Side chain replacements in a minibinder for a Paracoccus protein

The target was a PHB de-polymerase C-terminal domain-containing protein from Paracoccus, possibly just one domain of it, with this sequence: MGESRTSFSSTGPAIPAGRHGRYVARVGFEISRTDDPALEVRERELAVSAFHVLLEFDCPAREARGTVVLPPPLSGVVSRIMRETVLALLPRYRVLVPDWINPRFIPLREGSFGLDANIAAIIGALRAAGPGAGLVALCQSGAPSLAAAAVMAAQGDPAAPAALALLGSPIDPRANPTSLSRHLAGSRPYHLQSLAITPVRHGYPGVGRLVYSADTQESVHATARFRRAFMPGWLSWTPFPDMGEIDRQVPLSDLCSIMVDVDARHFLENIDAVFRRRALATGGLIHDGITVDPGAIRGCALLTIEGIEDRIIAPGQTAAAHALCPRLPPERHLALRIEGCNHLALFGGEAFQTGVAPAIIAWLDRWVG

The starting design was a minibinder of 78 residues: GDDGDDDDEKKHRERQIQLRYFFRLLKHIGEKLKNKKKHKKIVRKVTREVRKNPNNHFKINNAVIETLEKVFKLIGES

A model of the two together, with the target as the first chain:
């Protein structure tokens, strides 16, 4: 599939609306150069598994300061959300991405992809990166990334990350509730969100797999553009979470062109663990039979970045991670809030370029390599 | 900015896309509800309101709001 080079902050691709992501196993990043035209980008597949490809982005023309793992969030639009962060890191860092495969292309016999598998993929990527790597997590990838760092610290794993940056991540949604976090916390358990779930149709390798389909995601996002119709309280009772701020800032055709399915187990477990149970904040997250304890983290330097105008993951929700890591000395904690920055601006555009990316780079430069 | 006709055309096109997806969402929800008869009545009513008032954004938005509230109530009854 020939993805356009356009970003979320500009006009969408010339490609017709709404059809590309659902028809491919992975929506590519289409990164061949950085902003410096002398830095060509080499993309390689380091490993292939049933549910993800471990991608490497590197620039042969420069010596990397180290390696950064950049795990994707849950969203069906992951390649576009991550693209500007990859580009910002590449002048200094080799970047590894466990790139999720569109579940409609994964045969049912491979099982399902849930929160444990997400955490395991991040640990695997960190082990591939080797000791001293950074870990940068966007939005919903924050909880499984903090969990991966905690698990590796408890195990004494030498590949535990040297630095962790969490960008707009719901570590404790109760810290400063939003309409989204209230909706997800107050909804009946999986029954309402299960209405979003549908089996993959015949004609795909994943026929019968339960997913939050790209088709349904498109309909929810497009309907959310009647924002006044969705924002007052009634969205707290639907299976289709309101992503309205992201929806309004991206042309509908661009949004629809890159959507992929989300595994139903991953979707439902994330809602339950993160928003209902607040499992990291309460000590209730289990990975591989073991309680995840962020308090085990000793050698990682923790940065949180929040947008002051973020109405999806409000200030405080990400910064809550700092209280969970009491064994880090004060110099290994930094909590930043960016003025004039909403949720989407954490991942691209002017606030990202002038505030967010420089802060990530400064933190990584200090602690990685 | 100063090109009001071009801006109005873009807003109209976006609204038509939004309405198509809104009706797709209603169809998706209806396939999963127990009370399909009541859902079909709700969908017919909003379809009629949109067709009667194709350029009245206030009436269309109100019809969409009412429809989502009614459908939300049906979901709660399931």
């Amino acid at each position: 599939m020939g993805e356009s080079r356009t970003s979320f902050s500009s006009t969408g691709p010339a490609i017709p609306a709404g059809r590309h992501g659902r028809y491919v196993a992975r929506v590519g990043f289409e990164i061949s150069r950085t902003d410096d035209p002398a830095l060509e980008v080499r993309e390689r597949e380091l490993a292939v598994s049933a549910f993800h490809v471990l991608l490497e982005f590197d620039c042969p023309a420069r010596e990397a300061r180290g390696t950064v793992v950049l795990p994707p969030p849950l969203s069906g639009v992951v390649s576009r959300i991550m693209r500007e962060t990859v580009l910002a890191l590449l002048p200094r860092y080799r970047v590894l991405v466990p790139d999720w495969i569109n579940p409609r292309f994964i045969p049912l016999r491979e099982g399902s992809f849930g929160l444990d598998a997400n955490i395991a993929a991040i640990i695997g990527a960190l082990r591939a990166a080797g000791p001293g790597a950074g870990l940068v997590a966007l939005c919903q990838s924050g909880a499984p990334s903090l969990a991966a760092a905690a698990v590796m610290a408890a195990q004494g794993d030498p590949a535990a990350p040297a630095a962790l940056a969490l960008l707009g991540s719901p570590i404790d949604p109760r810290a400063n509730p939003t309409s989204l976090s209230r909706h997800l916390a107050g909804s009946r358990p999986y029954h309402l969100q299960s209405l979003a779930i549908t089996p993959v149709r015949h004609g795909y390798p994943g026929v019968g797999r339960l997913v939050y389909s790209a088709d349904t995601q498109e309909s929810v996002h497009a309907t959310a553009r009647f924002r006044r119709a969705f924002m007052p309280g009634w969205l707290s009772w639907t299976p289709f979470p309101d992503m309205g701020e992201i929806d309004r800032q991206v042309p509908l055709s661009d949004l629809c062109s890159i959507m992929v399915d989300v595994d139903a187990r991953h979707f439902l477990e994330n809602i339950d663990a993160v928003f209902r149970r607040r499992a990291l904040a309460t000590g209730g997250l289990i990975h591989d039979g073991i309680t995840v304890d962020p308090g085990a983290i000793r050698g990682c330097a923790l940065l949180t970045i929040e947008g002051i105008e973020d109405r999806i993951i409000a200030p405080g929700q990400t910064a809550a991670a700092h209280a969970l890591c009491p064994r880090l000395p004060p110099e290994r904690h930094l909590a930043l809030r960016i003025e004039g920055c909403n949720h989407l601006a954490l991942f691209g555009g002017e606030a990202f370029q002038t505030g967010v990316a420089p802060a990530i780079i400064a933190w990584l430069d200090r602690w990685v390599g | 900015g100063d090109d009001g006709d071009d801006d109005d055309e873009k807003k109209h096109r976006e609204r038509q896309i939004q309405l198509r997806y809104f009706f797709r969402l209603l169809k998706h929800i209806g396939e999963k509800l127990k009370n399909k008869k009541k859902h079909k009545k709700i969908v017919r009513k909003v379809t009629r309101e949109v067709r009667k008032n194709p350029n009245n954004h206030f009436k269309i938005n109100n019809a969409v709001i009412e429809t989502l509230e009614k459908v939300f109530k049906l979901i709660g009854e399931s």

The site on the target was mostly helical. It included Leu195, a stretch from Asp215 to Thr223, the loop residue Phe226, the tryptophans Trp234 and Trp237, and Leu252. The binder met this surface with its first and third helices. Each mutant was made from the best design so far, the incumbent, and compared with it. All structures and changes in binding described here were computed, not measured.

The first mutant changed the binder's asparagine 62 to aspartate, at a position in the third helix that had no lasting contact with the target. The predicted verdict was strongly detrimental, and the mutant could not be placed on the target with confidence. The replacement added a negative charge with little change in size, but the contacts did not explain so large a loss.

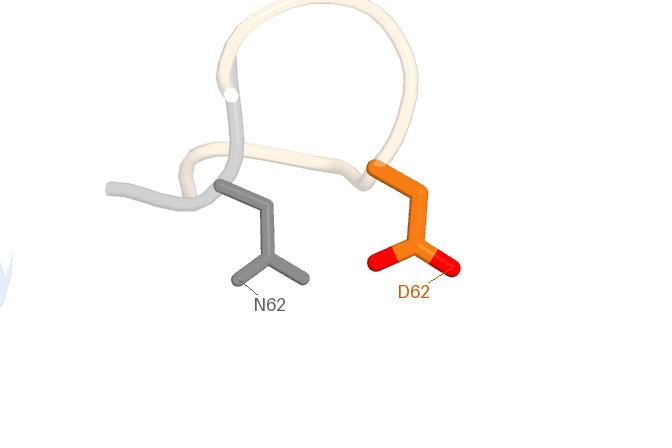
Asparagine 62 to aspartate, overlaid on the incumbent's pose, with the old side chain gray and the new one orange; target residues, blue in close-ups, are too distant to appear here. These views use one predicted model apiece and draw its polar contacts as dashes; the text follows the consensus of the predictions, so the two can differ.

Next came phenylalanine 22 to methionine in the first helix, where the ring had only grazed the target's Thr223 and Phe226. Predicted binding deteriorated against the incumbent, and no reliable pose emerged. Such light contacts hardly accounted for the loss, though a rigid ring may have supported the local packing better than a flexible chain could.

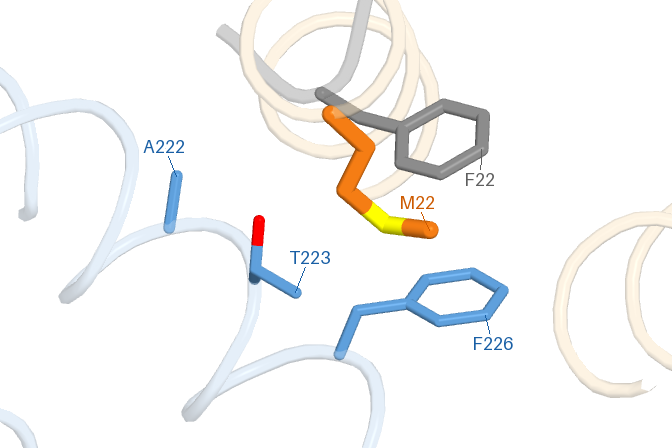
Phenylalanine 22 to methionine, beside the target's Ala222, Thr223 and Phe226.

One position earlier, a mutant changed tyrosine 21 to asparagine. The tyrosine had rested against the target's Glu218, Ser219, Ala222 and Cys256. Computed binding under this replacement was severely impaired, and the binder's position became uncertain. Asparagine is short and polar, so it probably could not supply the nonpolar surface that this patch favored.

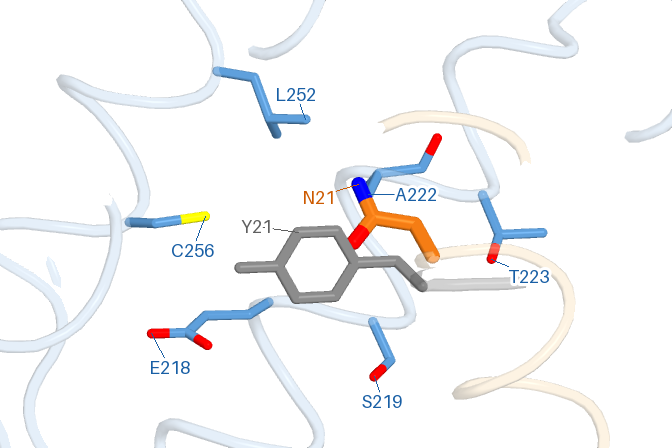
Tyrosine 21 to asparagine, overlaid on the incumbent's pose, with the target's Glu218, Ser219, Ala222, Thr223, Leu252 and Cys256.

The next replacement was isoleucine 17 to leucine, at a position in the first helix that leaned on the target's Leu252. When it was introduced, predicted binding improved, and this mutant became the incumbent. Leu17 kept the contact with Leu252 and also reached Ser253. Nearby, the binder's Glu14 gained a hydrogen bond to the Leu252 backbone, and its Tyr21 and Arg24 gained hydrogen bonds with the target's Ser219, although Arg24 lost a salt bridge to Asp215. Leucine branches farther from the backbone than isoleucine and suits a helix better, which may have let this helix settle more closely.

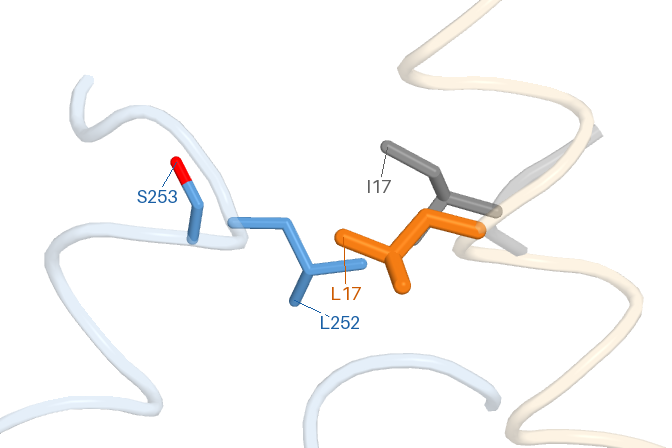
Isoleucine 17 to leucine, beside the target's Leu252 and Ser253.

A triple mutant then combined tyrosine 21 to isoleucine, valine 64 to tyrosine and serine 78 to tyrosine. Tyr21 had lain against the target's Glu218, Ser219, Ala222, Leu252 and Cys256. Val64, in the third helix, had touched the target's Phe226, and Ser78, at the binder's tail, had brushed His191. The modelled grip loosened sharply, leaving no dependable pose. An isoleucine branching close to the backbone or a bulky ring at position 64 might have fitted poorly, but the blame could not be assigned to any one replacement.

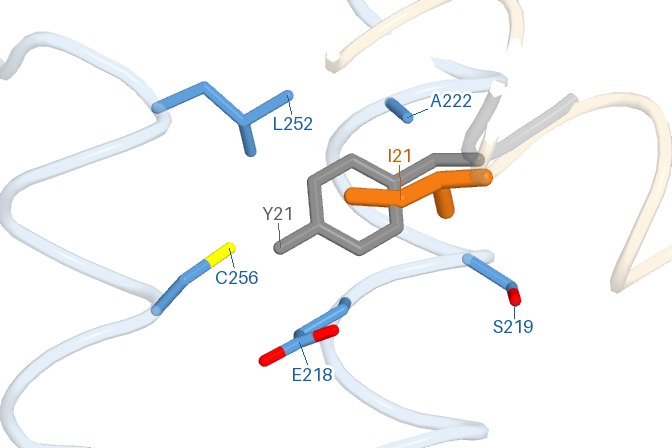
Tyrosine 21 to isoleucine, among the target's Glu218, Ser219, Ala222, Leu252 and Cys256.

Another mutant changed only tyrosine 21 to leucine, removing the same ring from the same patch. The predicted verdict was strongly beneficial, and it became the incumbent, now carrying Leu17 and Leu21. The new leucine lay against the target's Glu218, Ala222 and Leu252 and kept a backbone hydrogen bond with Ser219, but no longer reached Cys256. The binder's Gln18 gained contact with Leu252, while its Glu14 traded a salt bridge with Arg225 for hydrogen bonds to Ser253. A compact nonpolar side chain probably seated the helix better against this end of the site, even though it touched less of the target than tyrosine had.

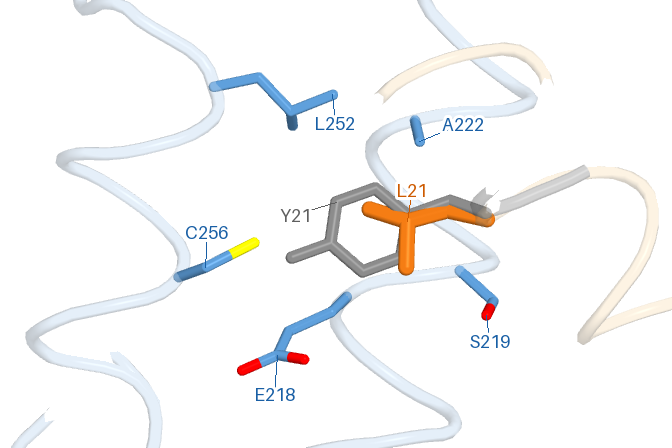
Tyrosine 21 to leucine, among the target's Glu218, Ser219, Ala222, Leu252 and Cys256.

Asparagine 62 to aspartate was then tried in this incumbent, where the asparagine formed a hydrogen bond with the target's Arg228. Predicted binding deteriorated steeply, and again the complex could not be modelled with confidence. An aspartate near an arginine might have been expected to form a salt bridge, but there was no evidence of one. Nor was the hydrogen bond a sufficient explanation, since the same replacement had been costly when there was no such bond to lose.

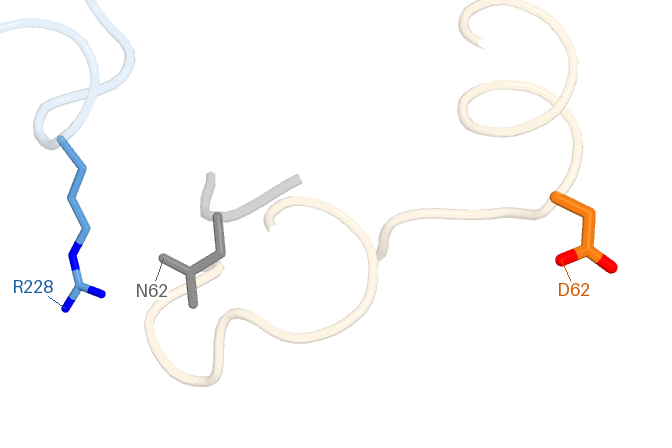
Asparagine 62 to aspartate, overlaid on the incumbent's pose, near the target's Arg228.

At the binder's tail, serine 78 to glutamate replaced a residue that now made no consistent contact with the target. Computed binding was preserved, and the incumbent stayed. The glutamate only skimmed the target's His191, so it probably lay too far out on the rim for its charge to matter.

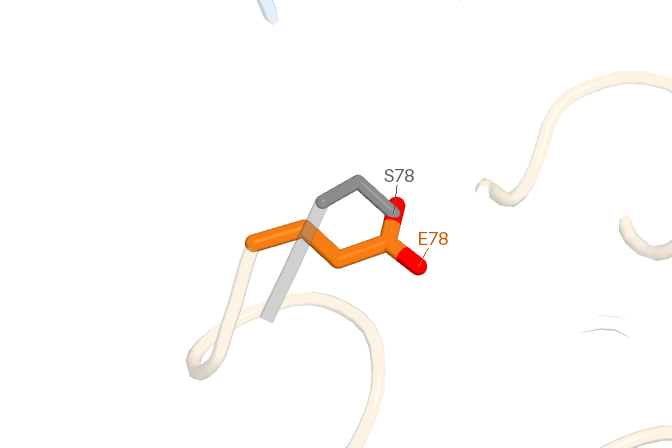
Serine 78 to glutamate, with no target residue near enough to be drawn.

Back in the first helix, a mutant changed glutamate 14 to leucine. The glutamate had sat against the target's Pro251 and Leu252, with hydrogen bonds to the backbone of Leu252 and Ser253 and to the Ser253 side chain. When leucine was introduced, predicted binding was greatly weakened, and no trustworthy pose was found. A leucine side chain cannot accept hydrogen bonds, so the likely cause was the loss of this polar anchor.

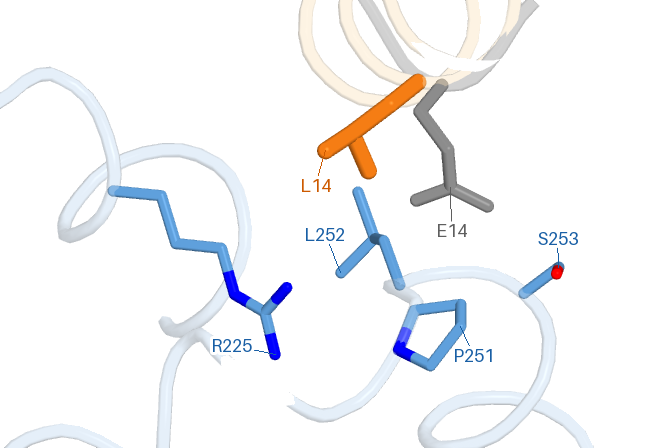
Glutamate 14 to leucine, overlaid on the incumbent's pose, with the target's Arg225, Pro251, Leu252 and Ser253.

The next mutant changed asparagine 62 to glutamate, again replacing the partner of the target's Arg228. The modelled grip neither tightened nor loosened, and the replacement was not kept. Glu62 made no stable contact with the target. Both the loss of the hydrogen bond and a negative charge were therefore tolerated here. The trouble with aspartate may have lain in its shorter side chain, which holds the charge close to the backbone and suits a helix less well than glutamate.

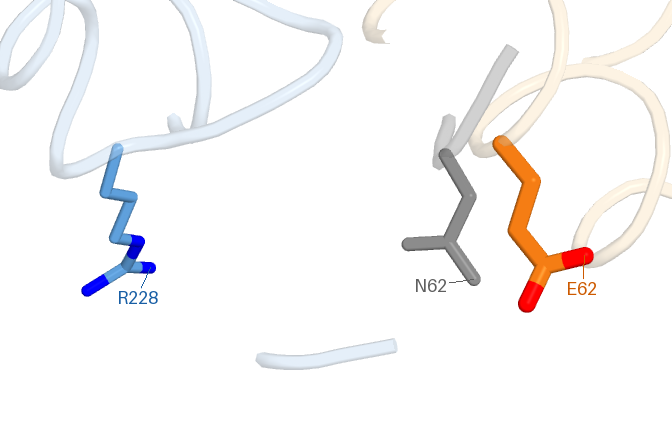
Asparagine 62 to glutamate, near the target's Arg228.

Farther along the third helix, phenylalanine 72 to methionine removed a ring that had rested on the target's Trp237. The change was predicted to be inconsequential, and the incumbent remained. Met72 instead touched the target's Leu192, Gly233 and Trp234. This largely nonpolar region seemed to offer more than one comparable way to seat a hydrophobic side chain.

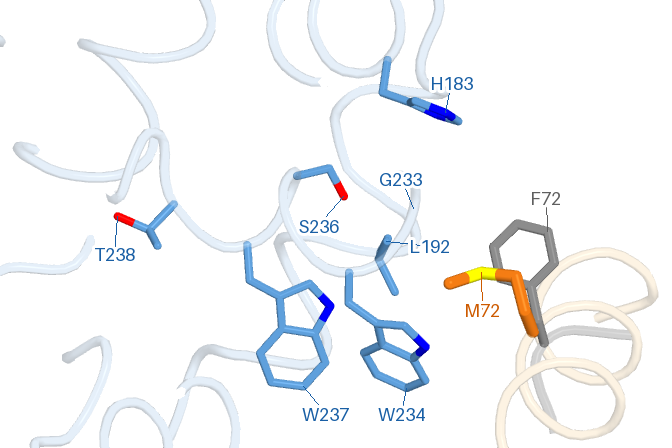
Phenylalanine 72 to methionine, with target residues including Leu192, Gly233, Trp234 and Trp237.

Glutamate 14 to tyrosine returned to the residue that had lain on the target's Pro251 and hydrogen bonded to Leu252 and Ser253. Predicted binding fell far below the incumbent's, with no convincing placement of the binder. Tyrosine has a hydroxyl, but a neutral group on a large ring probably could not reproduce the bonding of a carboxylate. Together with the leucine result, this suggested a need for glutamate's particular shape and polarity.

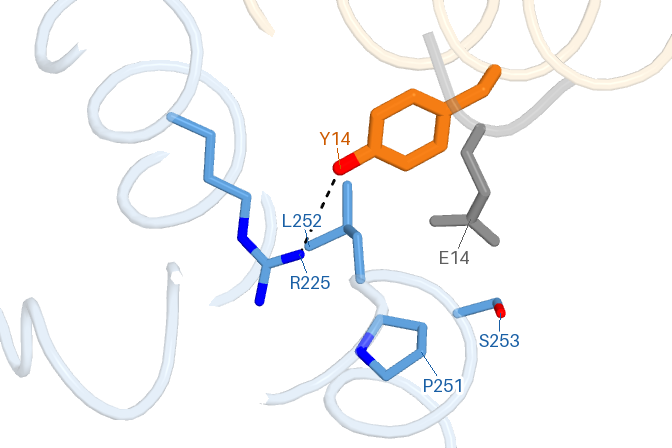
Glutamate 14 to tyrosine, beside the target's Arg225, Pro251, Leu252 and Ser253.

Another triple mutant joined glutamine 18 to alanine, leucine 25 to phenylalanine and phenylalanine 72 to leucine. In the first helix, Gln18 had hydrogen bonded to the backbone of the target's Ala222 and touched Phe226 and Leu252, while Leu25 had nestled against Ser219, Val220, Thr223 and Phe240. Phe72 had rested on the target's Trp237. Computed binding under the combination was impaired. Phe25 added the target's Trp234, and Leu72 reached Met231, Trp234 and Trp237, but Ala18 retained only Phe226. The binder's Leu19 and Phe22 also lost their hold on Phe226 and Thr223, respectively. The losses around position 18 may have outweighed the added packing, though none of these replacements was tested alone.

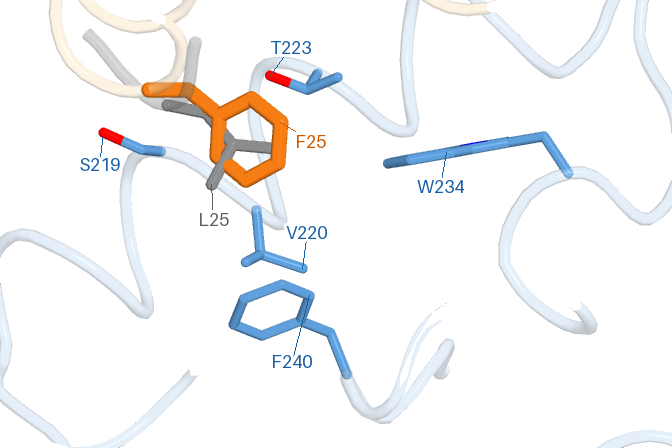
Leucine 25 to phenylalanine, among the target's Ser219, Val220, Thr223, Trp234 and Phe240.

Leucine 68 to isoleucine altered a residue of the third helix that had touched the target's Thr223 and Trp234. When it was introduced, predicted binding was left essentially unchanged, and the incumbent stood. Ile68 kept Thr223 and exchanged Trp234 for Met231, apparently an even trade of nonpolar contacts.

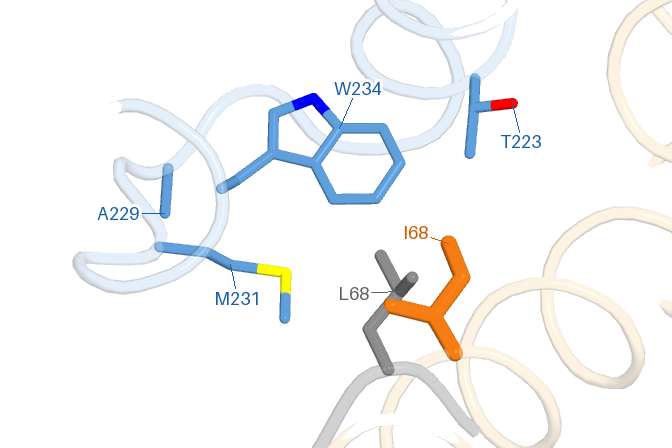
Leucine 68 to isoleucine, among the target's Thr223, Ala229, Met231 and Trp234.

Arginine 15 to glycine removed a side chain in the first helix that had just brushed the target's Phe226. The modelled grip was about as firm as before, and the replacement was not carried forward. Gly15 had no persistent contact, while the target's Trp237 met the binder's Leu25 and His28 in place of Phe72. The arginine had probably contributed little to the interface.

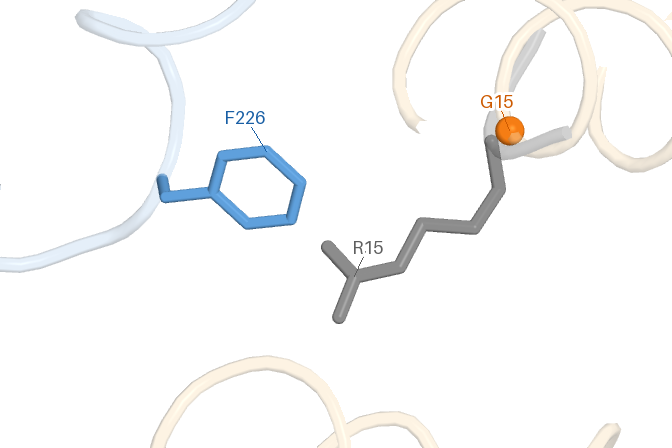
Arginine 15 to glycine, beside the target's Phe226.

A further mutant combined arginine 15 to phenylalanine, phenylalanine 58 to aspartate and serine 78 to glutamate. Arg15 had grazed the target's Phe226, Phe58 in the third helix had leaned on the target's Arg228, and Ser78 had no regular partner. The predicted verdict was beneficial, and all three replacements entered the incumbent. Phe15 lay against Phe226, Asp58 made no lasting contact, and Glu78 skimmed His191. The binder's Asn61 also gained a hydrogen bond to the backbone of the target's Arg227. Packing between the two aromatic rings was a plausible source of the gain, and Glu78 alone had made little difference, but the contributions could not be separated.

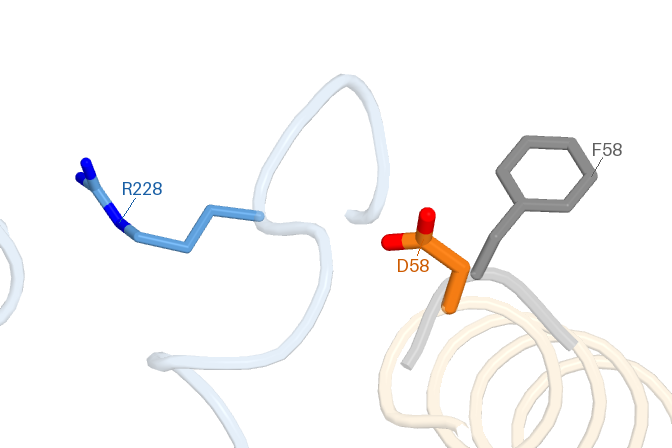
Phenylalanine 58 to aspartate, near the target's Arg228.

That mutant was the best design overall, with predicted binding far better than the start. It carried Phe15, Leu17, Leu21, Asp58 and Glu78, in this sequence: GDDGDDDDEKKHREFQLQLRLFFRLLKHIGEKLKNKKKHKKIVRKVTREVRKNPNNHDKINNAVIETLEKVFKLIGEE

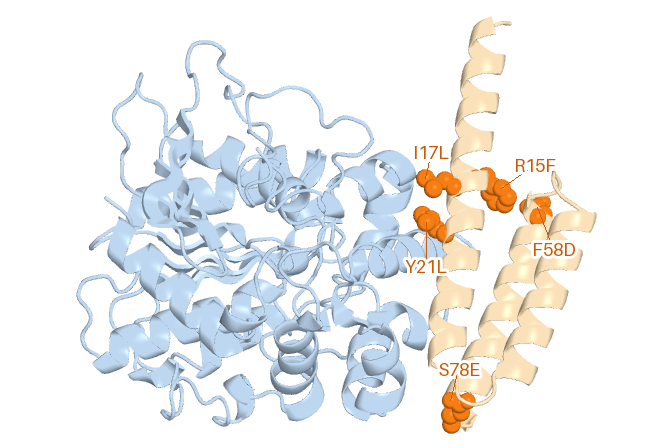
The whole final complex, with the target pale blue, the binder pale orange and the side chains that differ from the start as orange spheres.

The predictions favored a binder whose first helix carried much of the interface, pairing a polar anchor with compact nonpolar packing. They preferred glutamate at position 14, hydrogen bonded to the target's Leu252 and Ser253, and leucines at 17 and 21, both against Leu252. In the best model, the binder's Gln18 bonded to the backbone of Ala222, and its Phe15, Leu19, Phe22 and Val64 gathered around the target's Phe226. Its Leu25 and Ile29 covered the target's Trp234 and Trp237, while its Arg24, His28 and Lys32 supplied polar contacts that were never tested by replacement.

The third helix appeared more forgiving at positions 68 and 72, where isoleucine and methionine, respectively, served about as well as the original hydrophobic residues. The predictions argued against leucine or tyrosine at 14, a small polar residue at 21, methionine at 22 and aspartate at 62. Across the site, they seemed to reward side chains of the right shape and polarity more than those that simply touched more of the target.